# Side-chain changes in a minibinder against a bacterial cold shock protein

A lone tryptophan marks this site on a bacterial cold shock protein, where it shares a β-sheet face with exposed phenylalanines. An 82-residue minibinder was mutated against this surface. All structures and changes in binding were computed, and none was measured in the laboratory.

Target sequence: MAVFLHSGCRTSGQNLREERKREAMPEGKVKWFNEQKGFGFIEKDEGGDVFVHYSAIQSSGFKTLYEGQRVSFEVQTGQKGPAAVNVKPI

Starting binder sequence: PPPRYRLRGKMKNGNAIIEVIEGKVLLIFDGKVSEEAKEKIKSYLELIVLQGVFTAEELADIIKMLFKKYAGMELSVFEILQ

A model of the two together, with the target as the first chain:
Amino acid sequence: MAVFLHSGCRTSGQNLREERKREAMPEGKVKWFNEQKGFGFIEKDEGGDVFVHYSAIQSSGFKTLYEGQRVSFEVQTGQKGPAAVNVKPI
Amino acid sequence: PPPRYRLRGKMKNGNAIIEVIEGKVLLIFDGKVSEEAKEKIKSYLELIVLQGVFTAEELADIIKMLFKKYAGMELSVFEILQ
């Protein structure tokens, strides 16, 4: 039985599981990042690798990534091919 | 035509020529690198050169890094032509 007796924990009650599994932004894992050259690649959860430049990292501190780090990002495709932008640790 | 980038390097088990022409990469090896490693190195390098933000010396360093990472080999670069 999935009845919650906590009065403040109810939503409008429909499809909560379905809605919670939908994600708007791509996620992935940093495949490798070269700190000296300021770039690397993210392995997208949906498949394939995408280039990331350090300037695309949204961090208040040092702009770097670590191998295996989970990140969210957007893919920007332009004349220079695909690149990750707005990259955030998660 | 746009300038070419050609790198000649030496590995423990042979020689390598890497040529970049208009965003395409040609890898020529003296026979001791797996096809899987060659394809990974080529794929990443093509994505990297498309960005158009690296000097010839930076590309040489990147190529050495890719060889170590995916072929397990130290590449000694002895010629870079543009």
């Amino acid at each position: 039985m999935a009845v919650f007796l906590h009065s403040g924990c109810r939503t409008s009650g429909q499809n909560l599981r379905e809605e919670r599994k939908r994600e708007a932004m791509p996620e992935g894992k940093v495949k490798w990042f070269n700190e000296q050259k300021g770039f690397g690649f993210i392995e997208k959860d949906e498949g394939g690798d995408v280039f990331v430049h350090y300037s695309a990292i949204q961090s208040s501190g040092f702009k770097t990534l670590y191998e295996g780090q989970r990140v969210s990002f957007e893919v920007q495709t332009g004349q220079k091919g695909p690149a990750a932008v707005n990259v955030k640790p998660i | 035509p746009p300038p070419r980038y050609r790198l000649r390097g030496k590995m423990k088990n042979g020689n390598a020529i890497i040529e970049v022409i208009e965003g395409k990469v040609l890898l020529i090896f003296d026979g001791k690198v797996s096809e899987e490693a060659k394809e990974k190195i080529k794929s990443y390098l093509e994505l990297i050169v498309l960005q158009g933000v690296f000097t010839a010396e930076e590309l040489a360093d990147i190529i050495k890094m890719l060889f170590k990472k995916y072929a397990g080999m130290e590449l000694s670069v002895f010629e870079i032509l543009q």

The binder's first helix initially lay across target Phe39, Phe41 and Phe51, while its second helix reached target Trp32, Asn34 and Lys37. Each step mutated the best binder so far, termed the baseline.

## Step 1: L47M and L50Q

Following L47M and L50Q, the binder was predicted to bind more tightly. In the first helix, Met47 rested on target Phe41 as leucine had, and Gln50, like its predecessor, only grazed target Lys80. These contacts did not explain the gain. Both mutations entered the baseline.

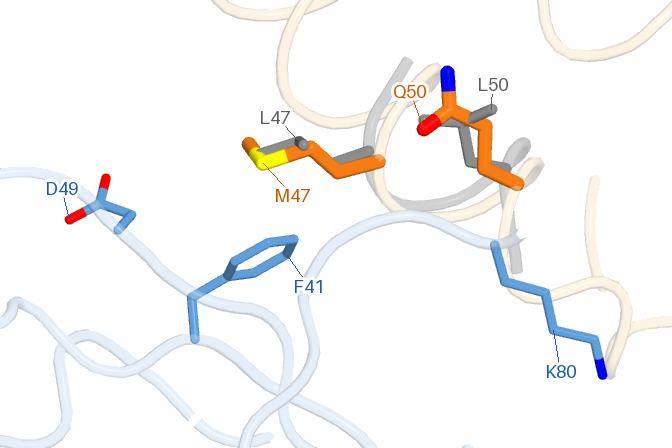
L47M and L50Q near target Phe41, Asp49 and Lys80, with old side chains gray, new ones orange and target residues blue. In every panel, a dashed line is a polar contact in that particular model; the discussion ignores those that don't recur across predictions.

## Step 2: F54H and E58Q

Taken together, F54H and E58Q appeared to disfavor predicted binding strongly. Phe54, in the loop between the helices, had lain against target Phe39 and Phe51; the more polar histidine made no stable contact. Gln58 brushed target Lys37 much as glutamate had. Binder Ile48 also left target Phe51, suggesting a loosened hydrophobic core. The baseline was retained.

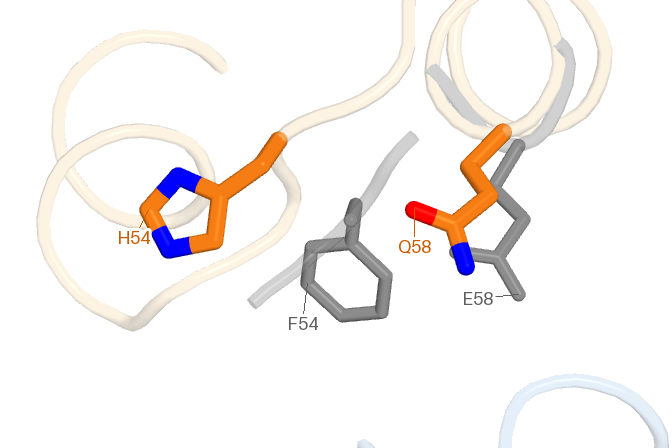
F54H and E58Q, with the old binder laid onto the new pose and no target residue near enough to draw.

## Step 3: P1M and Y70E

With P1M and Y70E in place, modelled binding fell sharply. Position 1 stayed clear of the target. In the second helix, Glu70 traded the tyrosine's hydrogen bond to target Trp32 for a salt bridge to target Lys31, while binder Lys40 approached that same positive charge and binder Phe54 left target Phe51. The new ion pair apparently could not compensate, and neither mutation was kept.

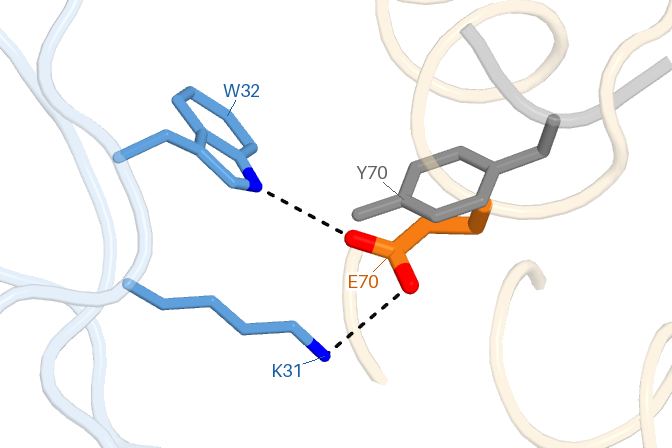
Y70E beside target Lys31 and Trp32.

## Step 4: V53L and I63V

When V53L and I63V went ahead, the baseline was outperformed by a wide predicted margin. Loop residue Val53 had scarcely reached target His53, whereas leucine packed against both His53 and Phe51 of the target. Position 63 remained outside the interface, and binder Glu58 settled against target Lys37. Leucine's longer reach was a plausible explanation, although it was not tested alone. Both mutations were carried forward.

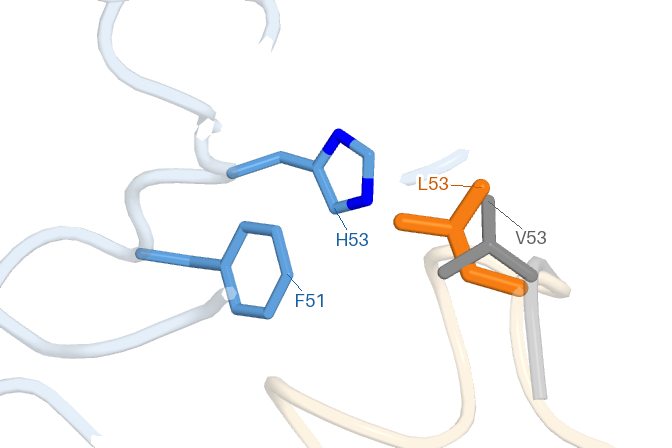
V53L beside target Phe51 and His53.

## Step 5: E22D and K69R

It seemed that E22D and K69R left predicted affinity about where it was. Loop position 22 made no lasting contact. Arg69, in the second helix, lay on target Trp32 as lysine had, consistent with either long, cationic side chain suiting an indole ring. Binder Met65 lost its contact with target Asn34. The baseline stood.

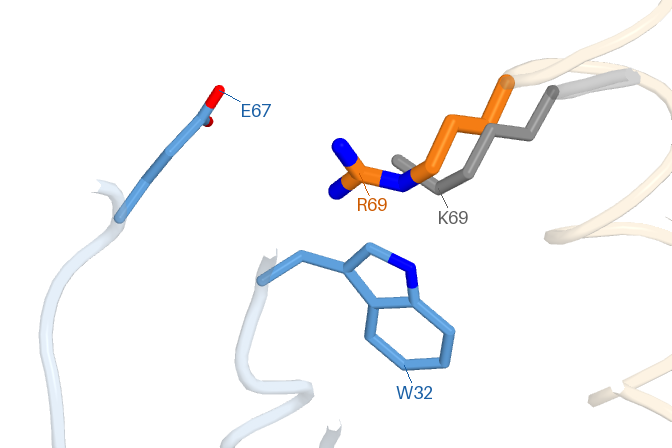
K69R with target Trp32 and Glu67.

## Step 6: Y44N and I48E

Following Y44N and I48E, much weaker binding was expected. In the first helix, Tyr44 had hydrogen-bonded to target Lys31 and Asp49 and rested on target Phe41, while Ile48 had touched the target's phenylalanine cluster. The variant could not be placed reliably, so its contacts were unknown. Losing a ring and introducing charge at a hydrophobic patch could both have contributed. The pair was discarded.

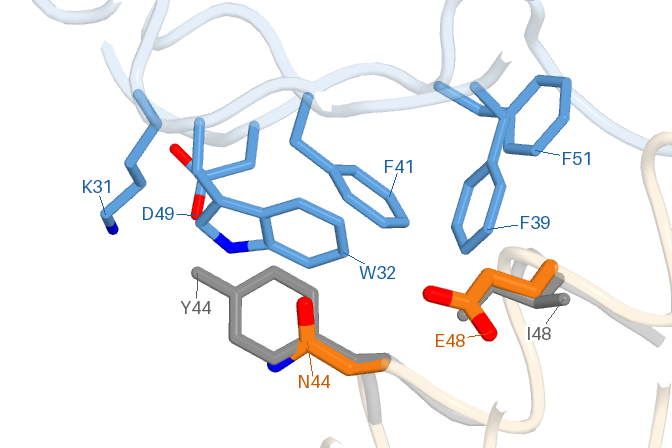
I48E and Y44N laid onto the earlier pose, with target Lys31, Trp32, Phe39, Phe41, Asp49 and Phe51.

## Step 7: Q51M and K69E

As a pair, Q51M and K69E appeared highly unfavorable to computed binding. Gln51, in the first helix, had touched target Phe51 and hydrogen-bonded to the backbone of target Lys80. Methionine packed against target Phe51, Lys80 and Ala83, but bonded to Lys80 only through its own backbone. Glu69 lost target Trp32, as might be expected of an anion beside an electron-rich ring. Either change could have been responsible, and both were dropped.

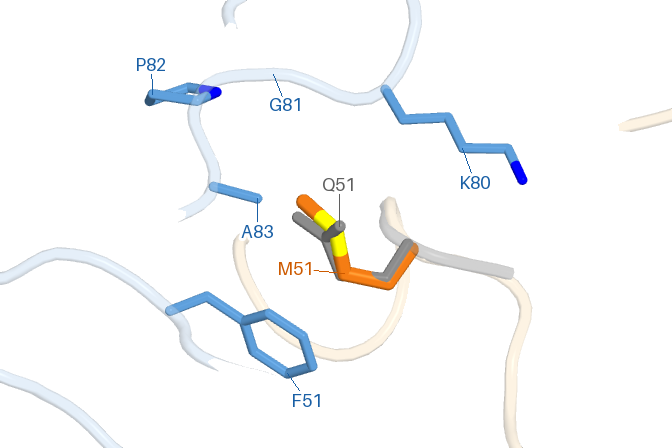
Q51M with target Phe51, Lys80, Gly81, Pro82 and Ala83.

## Step 8: I48L and L66V

With I48L and L66V in place, predicted binding dropped steeply. Leu48 met the same target phenylalanines as isoleucine, while Val66, in the second helix, lost a marginal contact with target Trp32. Binder Tyr44 lost its hydrogen bond to target Lys31, and binder Asp61 and Met65 no longer packed against target Lys37 and Asn34, respectively. Small differences in shape may have shifted the helices. The baseline was unchanged.

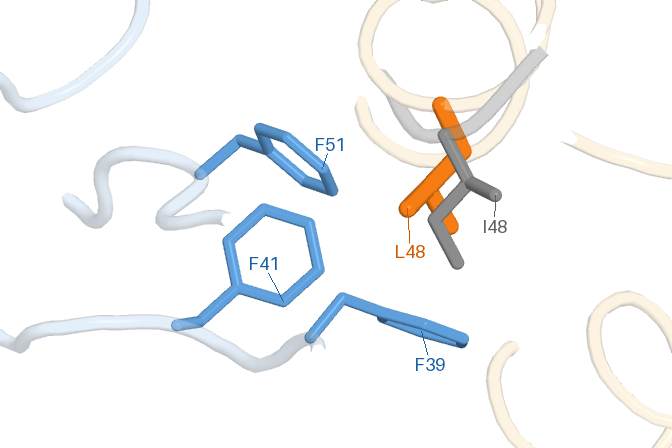
I48L against target Phe39, Phe41 and Phe51.

## Step 9: D61N and K69R

Once D61N and K69R were introduced, the baseline remained the better predicted binder. Asp61, in the second helix, had formed a salt bridge with target Lys37, which neutral asparagine hardly reached; binder Glu58 also lost that lysine. Arg69 stayed on target Trp32. Because K69R had been tolerated in step 5, the missing charge was the likelier cause. Neither mutation was adopted.

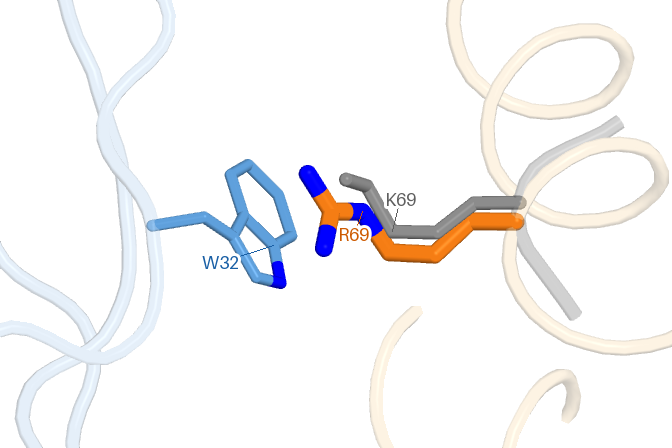
K69R beside target Trp32.

## Step 10: Y44Q and F54W

Y44Q and F54W seemed to leave modelled affinity lower. Gln44 kept target Phe41 and Asp49 but hydrogen-bonded to target Trp32 instead of Lys31. Trp54 touched target Phe39 but not Phe51, and binder Leu53 lost its contacts, suggesting that the larger ring displaced the loop. Binder Lys40 gained a salt bridge to target Asp49 but also neared the like-charged target Lys31. The pair was set aside.

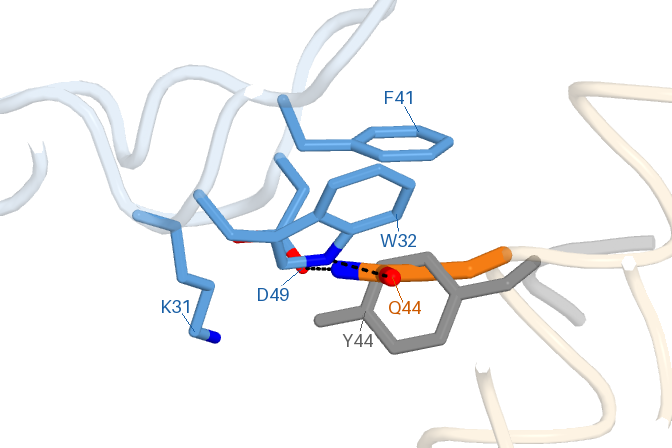
Y44Q with target Lys31, Trp32, Phe41 and Asp49.

## Step 11: Y44F and L53D

Following Y44F and L53D, the binder was predicted to bind far less tightly. Phe44 preserved ring packing but, lacking a hydroxyl, lost the hydrogen bonds to target Lys31 and Asp49. Short, charged Asp53 gave up target Phe51 and His53. The two losses could not be separated, and the baseline was kept.

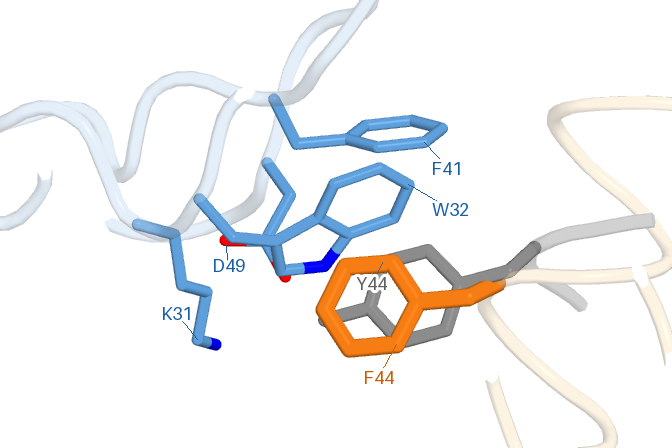
Y44F with target Lys31, Trp32, Phe41 and Asp49.

## Step 12: F54W and E58W

In combination, F54W and E58W appeared to disfavor predicted binding heavily. Trp58, in the second helix, kept target Lys37 and reached target Phe39, but Trp54 held no consistent contact. Binder Leu53 again came away from the target, supporting the idea that the loop accommodated tryptophan poorly. Both mutations were rejected.

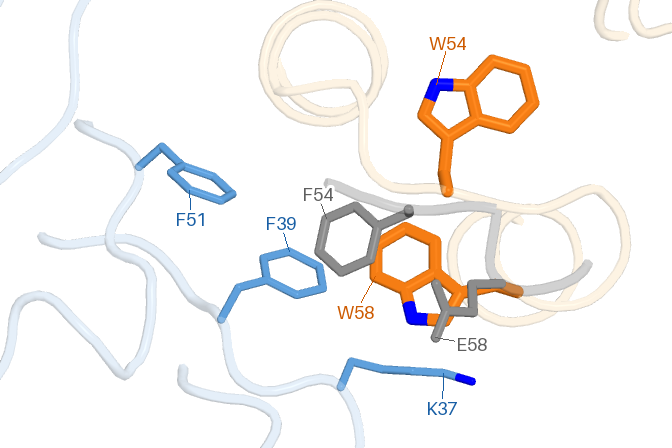
E58W and F54W with target Lys37, Phe39 and Phe51.

## Step 13: Q51N and F54W

With Q51N and F54W in place, computed binding declined markedly. Asn51 still touched target Phe51 but lost the hydrogen bond to the backbone of target Lys80, perhaps because it was too short. Trp54 retained only target Phe39, and binder Leu53 detached once more. The baseline stayed as it was.

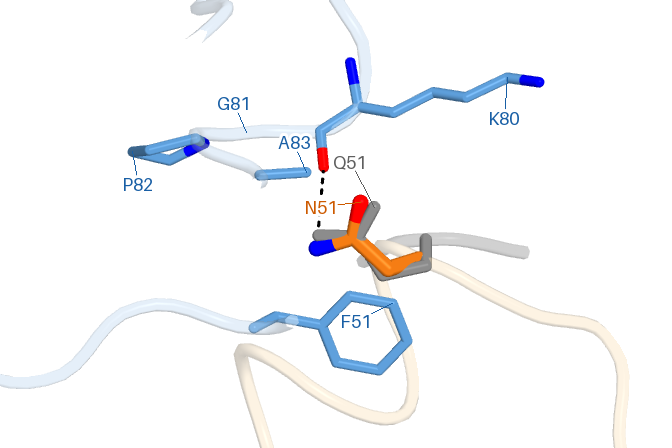
Q51N with target Phe51, Lys80, Gly81, Pro82 and Ala83.

## Step 14: M47L and Q51L

When M47L and Q51L were made, the baseline was by far the better predicted binder. No dependable pose emerged. Leu47 had sat on target Phe41 in the starting design, so suspicion fell more on Leu51, whose side chain could not hydrogen-bond to the backbone of target Lys80. Neither was carried forward.

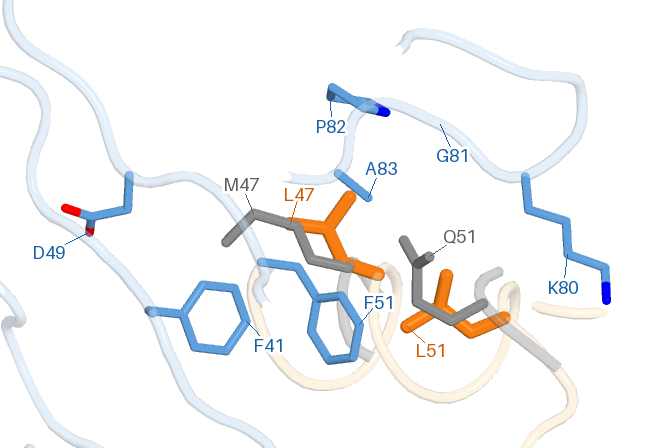
Q51L and M47L with target Phe41, Asp49, Phe51 and Lys80 through Ala83.

## Step 15: F54I and L66Q

It seemed that F54I and L66Q left expected affinity much lower, and the variant's position on the target was uncertain. Isoleucine removed the ring that had bridged target Phe39 and Phe51, and glutamine replaced a leucine at the edge of target Trp32. Either could have weakened hydrophobic packing. The baseline was retained.

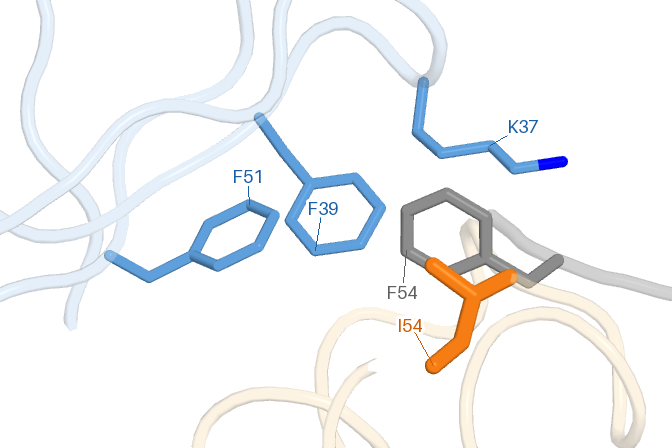
F54I with target Lys37, Phe39 and Phe51.

## Step 16: I48N and Q51P

Following I48N and Q51P, far weaker binding was predicted, without a trustworthy pose. Asparagine put a polar group where isoleucine had covered the target's phenylalanines. Proline removed the amide that had reached target Lys80 and may have distorted the first helix. Both were discarded.

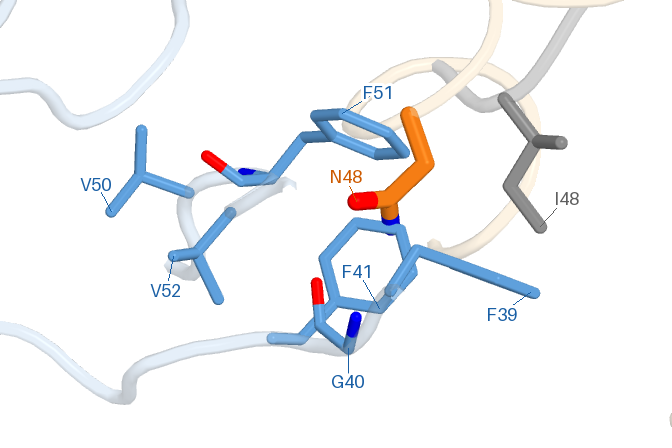
I48N laid onto the earlier pose, with target Phe39, Gly40, Phe41, Val50, Phe51 and Val52.

## Step 17: Q50S and E58K

Taken together, Q50S and E58K appeared to disfavor modelled binding. Ser50 gained a hydrogen bond to the backbone of target Lys80, which glutamine had only skimmed. Lys58, however, lost target Lys37, and binder Asp61 lost its salt bridge to that residue, consistent with repulsion between the lysines. The pair was not kept.

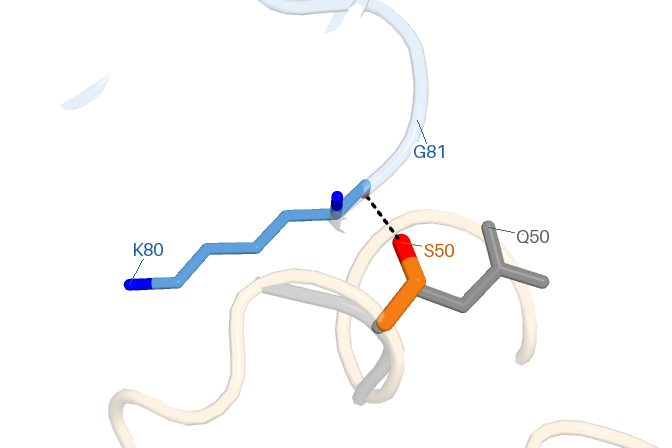
Q50S beside target Lys80 and Gly81.

## The best design and the target's preferences

The best design came from step 4 and carried L47M, L50Q, V53L and I63V. It was predicted to bind far better than the starting binder, with a confidently modelled interface.

Final binder sequence: PPPRYRLRGKMKNGNAIIEVIEGKVLLIFDGKVSEEAKEKIKSYLEMIVQQGLFTAEELADIVKMLFKKYAGMELSVFEILQ

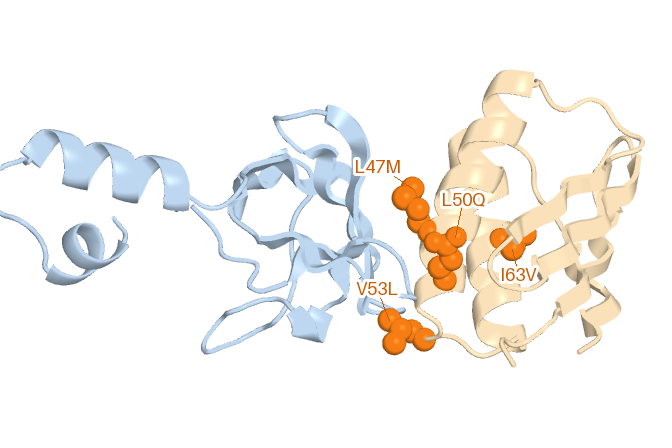
The final complex, with the target pale blue, the binder pale orange and side chains that differ from the start as orange spheres.

Because mutations came in pairs, preferences at single positions remained inferences. The predictions favored close-fitting hydrophobic cover for target Phe39, Phe41, Phe51 and His53, supplied by binder Met47, Ile48, Leu53, Phe54 and Ile62. Around this core they favored a tyrosine at binder position 44 for target Lys31 and Asp49, a glutamine at 51 for the backbone of target Lys80, and acidic residues at 58 and 61 for target Lys37. Target Trp32 was served by binder Met65, Tyr70 and either lysine or arginine at 69.

The predictions disfavored variants with polar or charged residues at binder positions 48 and 53, a larger or more polar ring at 54, a lost negative charge at 61, or a reversed charge at 58 or 69. Even a conservative pair of hydrophobic swaps fared poorly, and new contacts did not pay off when established ones were lost.